The target is a bacterial acyl carrier protein: MEIEPKIRAYIAENLLFSDDGFTYSDEASFLQEGIVDSIGVMELVNFIEREFGLAVQDHELIPDNLDSVAQIAAYVRRKKAA

The starting design is a 74-residue minibinder: NRYAALVSFFARHAKRVVDDEEAKEEIEEIAEEAIEEIEEAIEAEGEDEEIELVEILEISFDKIMAVARRALNQ

Here is the predicted structure of the unmutated complex.
């Protein structure tokens, strides 16, 4: 399953509006790099739920799960494995 | 509530990146006040609830990140 490419494409197109795609490392912090703001994080969570068929619980909304491409991918894999 | 969870998300991130204990306390106070405002807006059940919740979230995010930025420049 191609999780990281879907996340990269979404961010590049919907949050960065970048013609060059997603140029950051998969480990780069979204908040530290300024890739997302408050609304951007909310939209990203909505995308994750729709794209991967998941329910993100409020207690799972933590930076360890959601603040980089790599963290989201690991989170999605854990949720799907359960 | 999702909005309260997002305030906590931003506060947790900001507290991790600063070393200054006064800055961490200031971030926590901003988050606590925002969460109370969110809870009050939900209890009020006003017609403009979602707009109000988004505004609280945006203001708290801006305040939290401003504190973190100031602390990192010290």

The site centres on a hydrophobic patch formed by target Leu31, Val41, Met42, Leu61, Ile62, Pro63 and Leu66. Binder helix 1 covers it with Leu6, Phe9 and Phe10, while Arg2 pairs with target Glu49 and Asp58, and Arg16 with target Asp64. Binder helix 3 lies against target Asp37, Ser38 and Ile39.

Structures and binding changes alike are computed predictions, not measurements. Each trial mutates the working design, meaning the best binder so far.

## Trial 1

Once Arg12 to Gln and His13 to Val are introduced, predicted binding is neither tighter nor weaker. Gln12 keeps target Pro63 but releases Ile62, while Val13 keeps target Leu31 and adds Pro63 and Asp67. Neither mutation is retained.

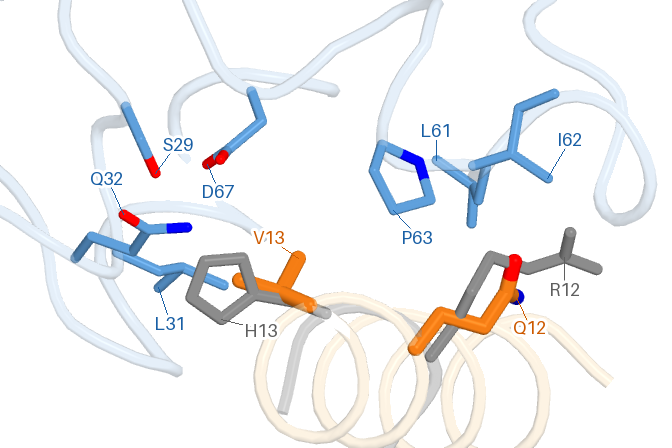
His13 to Val and Arg12 to Gln (old side chains gray, new orange) beside target residues (blue) including Leu31, Ile62 and Pro63. In every panel, a dashed line is a polar contact in that particular model; the discussion ignores those that don't recur across predictions.

## Trial 2

Predicted affinity after Tyr3 to Asp and Phe9 to Leu stands far below that of the working design, and no reliable complex emerges. Tyr3 normally covers target Met42, and Phe9 spans the hydrophobic patch. Lost packing or added negative charge near an acidic surface may be responsible. Both are discarded.

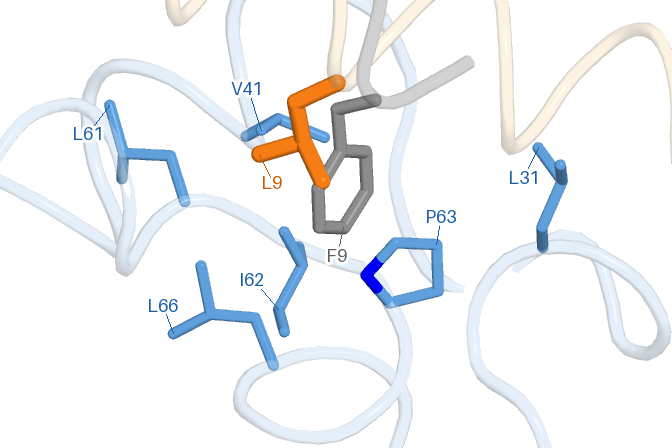
Phe9 to Leu, with target Leu31, Val41, Leu61 and Leu66.

## Trial 3

Arg12 to Gln and Val54 to Ile yield a binder predicted to match the working design, which stays unchanged. Gln12 again gives up target Ile62, suggesting that contact is dispensable. Residue 54 only grazes target Ile39 at either size.

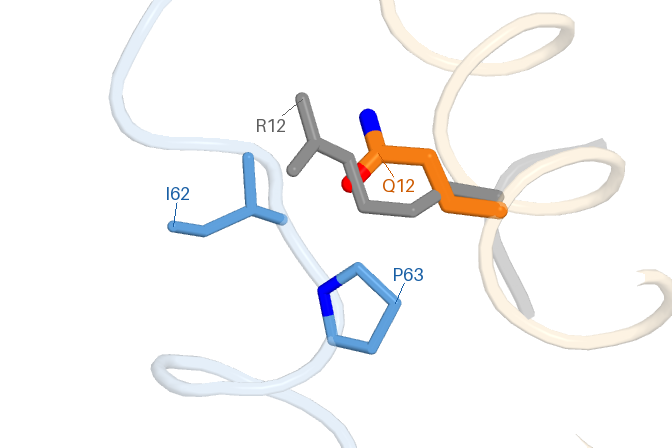
Arg12 to Gln, with target Ile62 and Pro63.

## Trial 4

Asn1 to Tyr, Ala5 to Lys and His13 to Ile appear to hurt predicted binding badly, leaving the binder's placement uncertain. Ala5 sits against target Asp58 and Leu61, where lysine may lack room, although the changes beside target Asp58 (residue 1) and Leu31 (residue 13) could contribute. None is kept.

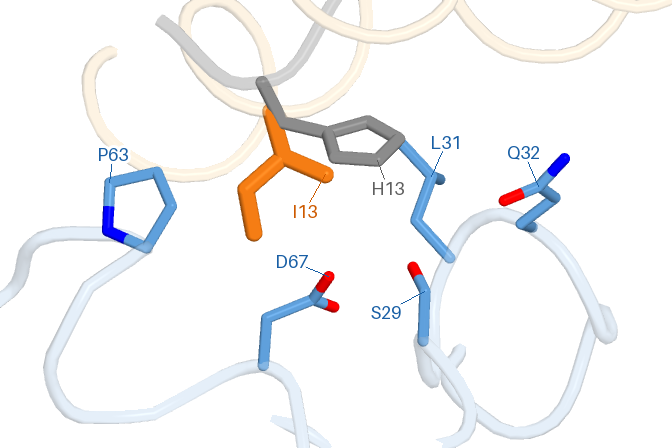
His13 to Ile, with target Leu31, Gln32 and Pro63.

## Trial 5

The variant carrying Arg2 to Glu, Leu6 to Met and Phe61 to His is predicted to bind far worse and is dropped. No dependable arrangement is found. Glu2 plausibly turns the salt bridges with target Glu49 and Asp58 into repulsion, but altered packing at binder positions 6 and 61 is not excluded.

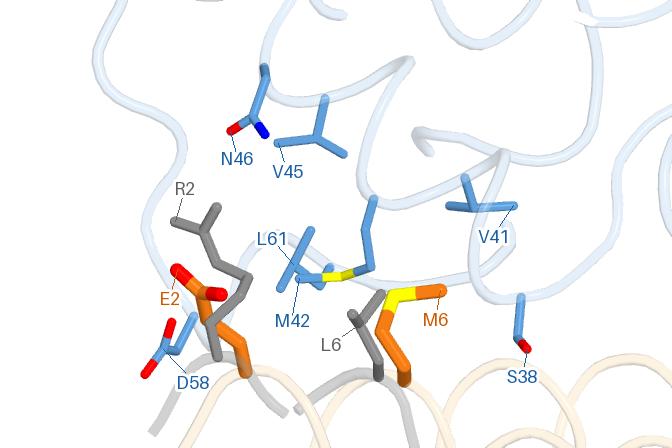
Arg2 to Glu and Leu6 to Met, with target Met42, Asp58 and Leu61.

## Trial 6

Against the working design, Phe9 to Met, Ala66 to Gly and Ala68 to Arg give far stronger predicted binding. Met9 releases target Leu31 but retains Val41, Leu61, Ile62, Pro63 and Leu66. Arg68 hydrogen-bonds to the target Leu31 backbone, where alanine had no lasting contact, and residue 66 remains off the interface.

Binder His13 also gains target Gln32, and binder Leu57 gains target Met42. Flexible methionine may let the helices settle while arginine adds an anchor, but their effects are not separated. All three mutations enter the working design.

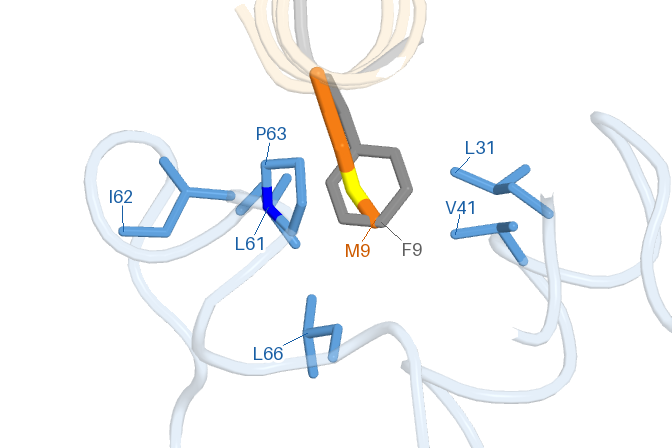
Phe9 to Met, with target Leu31, Val41, Leu61 and Leu66.

## Trial 7

Once Val17 to Ala and Glu28 to Gln are introduced, modelled binding is essentially unchanged. Ala17 loses a marginal contact with target Gln32, and residue 28, on helix 2, stays clear of the target. Neither is adopted.

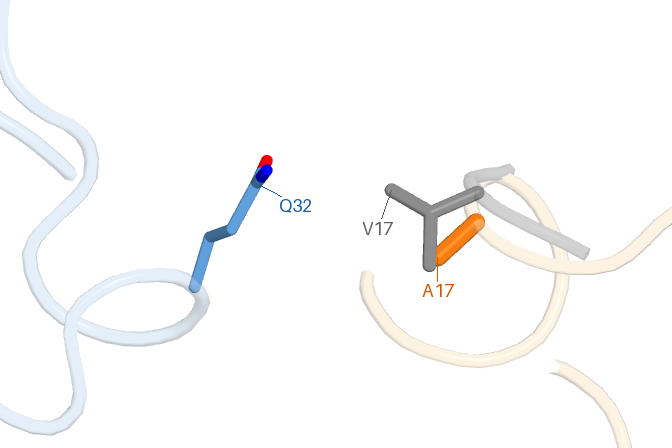
Val17 to Ala, with target Gln32.

## Trial 8

Computed affinity after Asn1 to Ser and Leu57 to Tyr stands above that of the working design. Tyr57 preserves leucine's packing on target Ser38 and Met42 and adds a hydrogen bond to the Ser38 backbone. Binder residues 1 and 2 lose their hydrogen bonds and salt bridge to target Asp58. Tyrosine's combination of ring and hydroxyl is a plausible, though not isolated, source of the gain. Both mutations are carried forward.

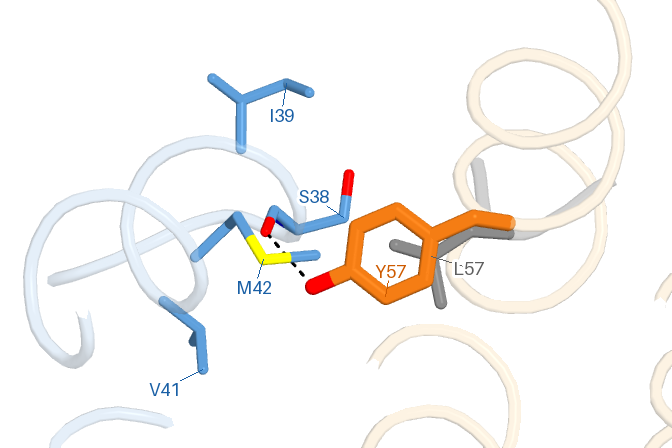
Leu57 to Tyr, with target Ser38, Ile39 and Met42.

## Trial 9

Tyr3 to Phe and Val17 to Ala yield equivalent predicted binding and are not retained. Phe3 still rests on target Met42, so the hydroxyl seems unnecessary. Ala17 again withdraws from target Gln32.

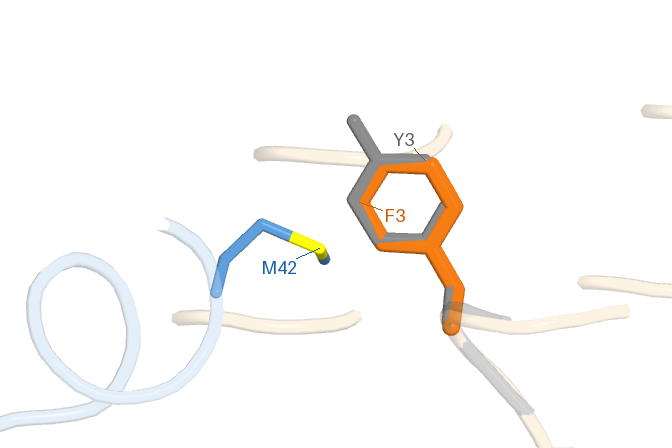
Tyr3 to Phe, with target Met42.

## Trial 10

Leu6 to Val, Phe10 to Trp and Phe61 to Tyr appear to damage predicted binding severely, giving no trustworthy complex. Valine may underfill Leu6's space against target Val41, Met42 and Leu61, while the larger side chains may crowd target Ser38, which both phenylalanines touch. The set is rejected.

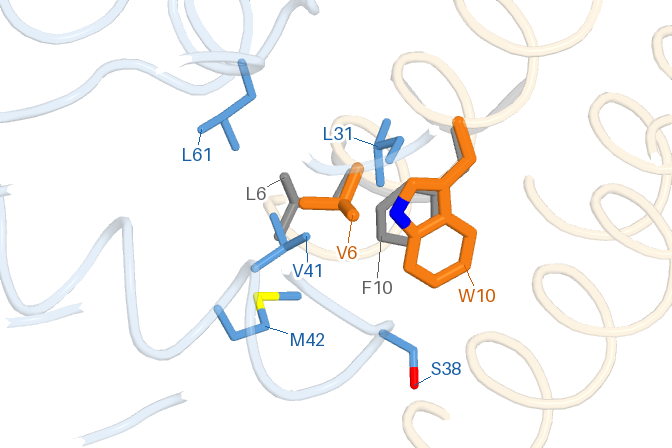
Phe10 to Trp and Leu6 to Val, with target Leu31, Ser38, Val41 and Met42.

## Trial 11

The variant with Leu6 to Tyr, Met9 to Phe and Val17 to Thr is expected to bind far worse and is set aside. Tyr6 adds target Val45, Phe9 adds target Leu31 and Val41, and Thr17 still skims target Gln32. These contacts do not explain the loss. Two bulky rings may displace helix 1, since binder Ala5 leaves target Leu61 and binder His13 leaves target Gln32.

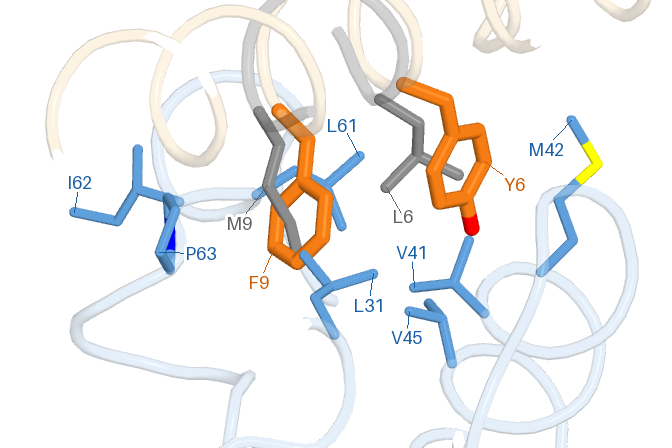
Met9 to Phe and Leu6 to Tyr, with target Leu31, Val41, Val45 and Leu61.

## Trial 12

Relative to the working design, His13 to Val and Arg16 to Ser give far weaker predicted binding. Val13 keeps target Leu31 and Gln32, but Ser16 loses the salt bridge to target Asp64, and binder Arg68 loses its hydrogen bond. Val13 is tolerated on the earlier design in trial 1, making the missing arginine the likelier cause. Neither is kept.

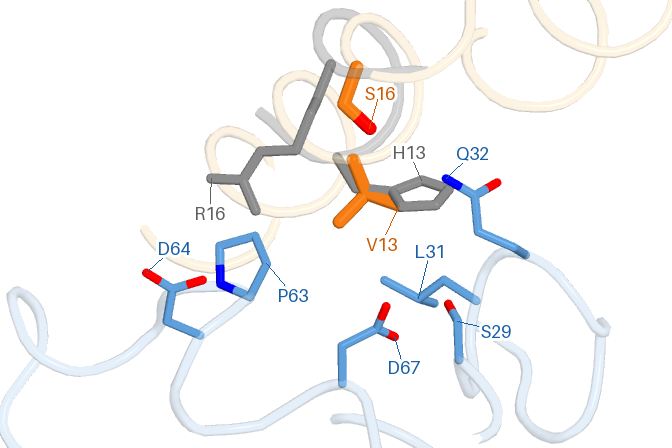
His13 to Val and Arg16 to Ser, with target Leu31, Gln32 and Asp64.

## Trial 13

Once Glu58 to Gln and Phe61 to His are introduced, computed binding is about the same, and the working design stands. Gln58 still lies against target Ile39, suggesting charge matters little there. His61 keeps target Ser38 but loses Asp37.

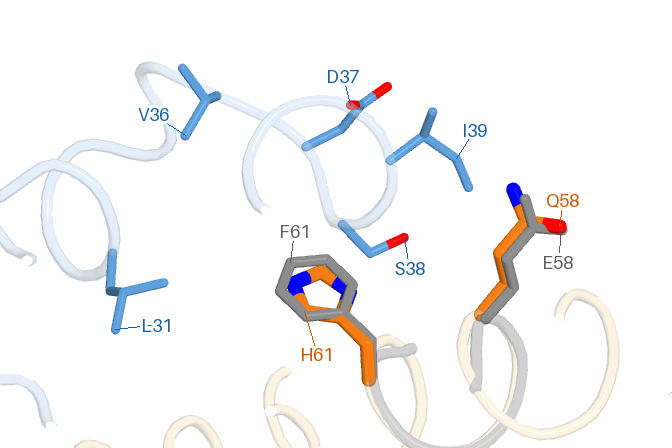
Phe61 to His and Glu58 to Gln, with target Asp37, Ser38 and Ile39.

## Trial 14

Predicted affinity after Arg2 to Thr and Arg16 to Tyr falls far below that of the working design, with no well-defined binding mode. Neither neutral replacement can reproduce the salt bridges to target Glu49 and Asp64, and threonine is probably too short to reach the target Val56 backbone as Arg2 does. Both arginines stay.

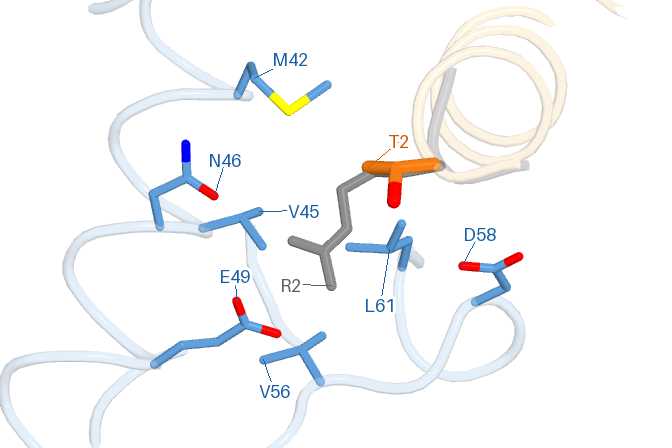
Arg2 to Thr, with target Met42, Val45, Glu49 and Val56.

## Trial 15

Met9 to Ser and His13 to Arg yield a much looser predicted binder that cannot be placed reliably. Small, polar serine probably leaves target Leu61, Ile62, Pro63 and Leu66 uncovered, and arginine may fit poorly in histidine's place beside target Leu31 and Gln32. Both are discarded.

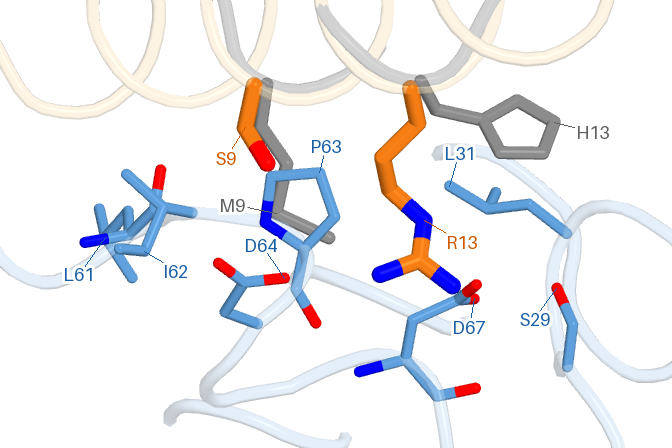
His13 to Arg and Met9 to Ser, overlaid on the earlier design's pose, with target Leu31, Leu61 and Pro63.

## Trial 16

Phe61 to His and Leu72 to Thr seem not to matter for predicted binding and are not adopted. His61 again holds target Ser38 without Asp37, supporting tolerance for a smaller, polar ring. Residue 72 remains outside the interface.

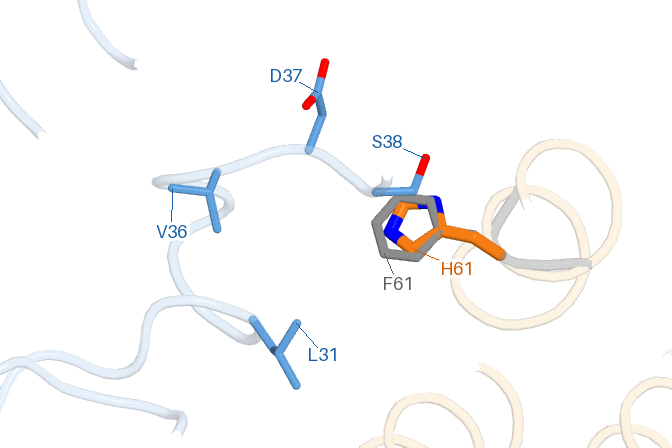
Phe61 to His, with target Asp37 and Ser38.

## Trial 17

The variant with binder Arg12 to Gln, Glu22 to Asp and Glu49 to Met is predicted to bind about as well as the working design, which is retained. Gln12 keeps only target Pro63, and the other two positions make no persistent target contact.

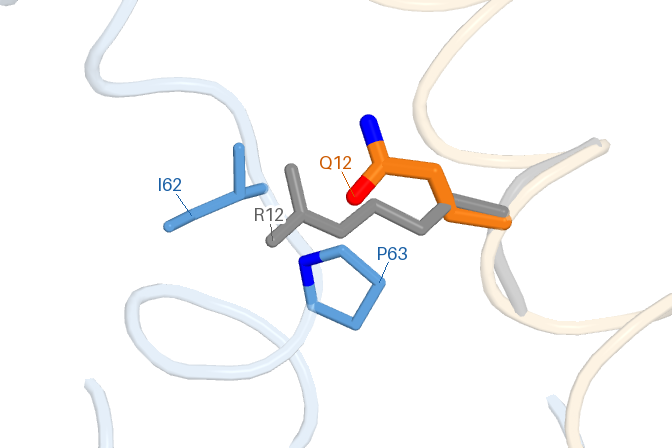
Arg12 to Gln, with target Ile62 and Pro63.

## Trial 18

Compared with the working design, Arg12 to Glu, Val54 to Ala and Glu58 to Gln give equivalent predicted binding. Glu12 keeps target Pro63, and Gln58 keeps target Ile39, which Ala54 no longer brushes. Charge reversal is probably tolerated because Arg12 forms no salt bridge with the target. None is carried forward.

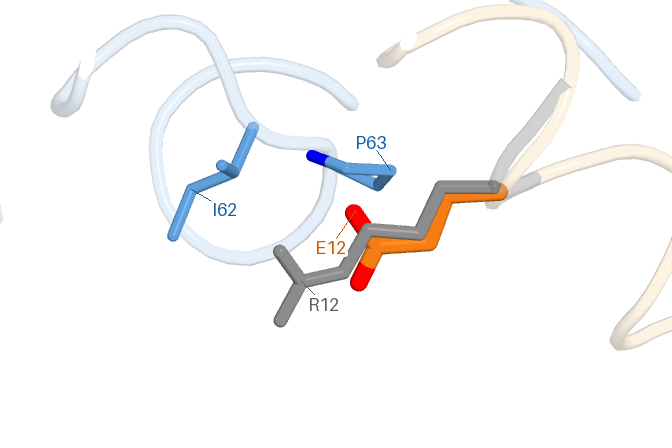
Arg12 to Glu, with target Ile62 and Pro63.

## The resulting design

The best design comes from trial 8 and is predicted to bind far better than the start. It combines Asn1 to Ser, Phe9 to Met, Leu57 to Tyr, Ala66 to Gly and Ala68 to Arg.

Its sequence is: SRYAALVSMFARHAKRVVDDEEAKEEIEEIAEEAIEEIEEAIEAEGEDEEIELVEIYEISFDKIMGVRRRALNQ

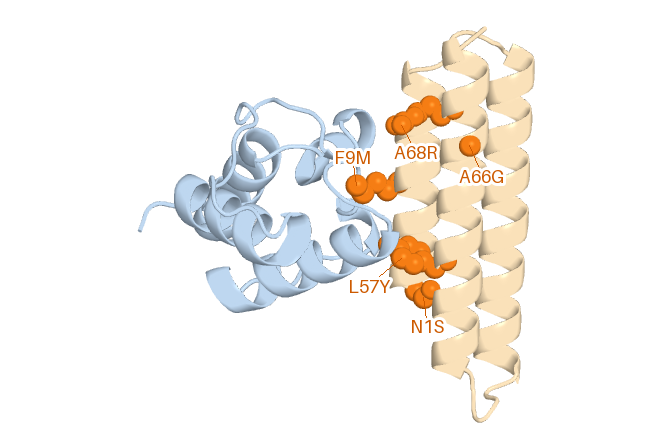
The final complex, with the target pale blue, the binder pale orange and side chains differing from the start as orange spheres.

## What the target wants

The predictions favor a closely fitted hydrophobic face of binder Leu6, Met9 and Phe10, flanked by Arg2 and Arg16 pairing with target Glu49 and Asp64. On helix 3, they favor side chains that donate hydrogen bonds to the target backbone: Tyr57 to target Ser38, and Arg68 to target Leu31. Each preference is inferred from mutations made in groups.

Binder positions 12, 54 and 58 tolerate the replacements tried, position 3 accepts Phe, and position 61 accepts His. The predictions argue against acidic residues at positions 2 and 3, removing either flanking arginine, adding bulk at positions 5, 6 or 10, and placing small side chains at positions 6 or 9.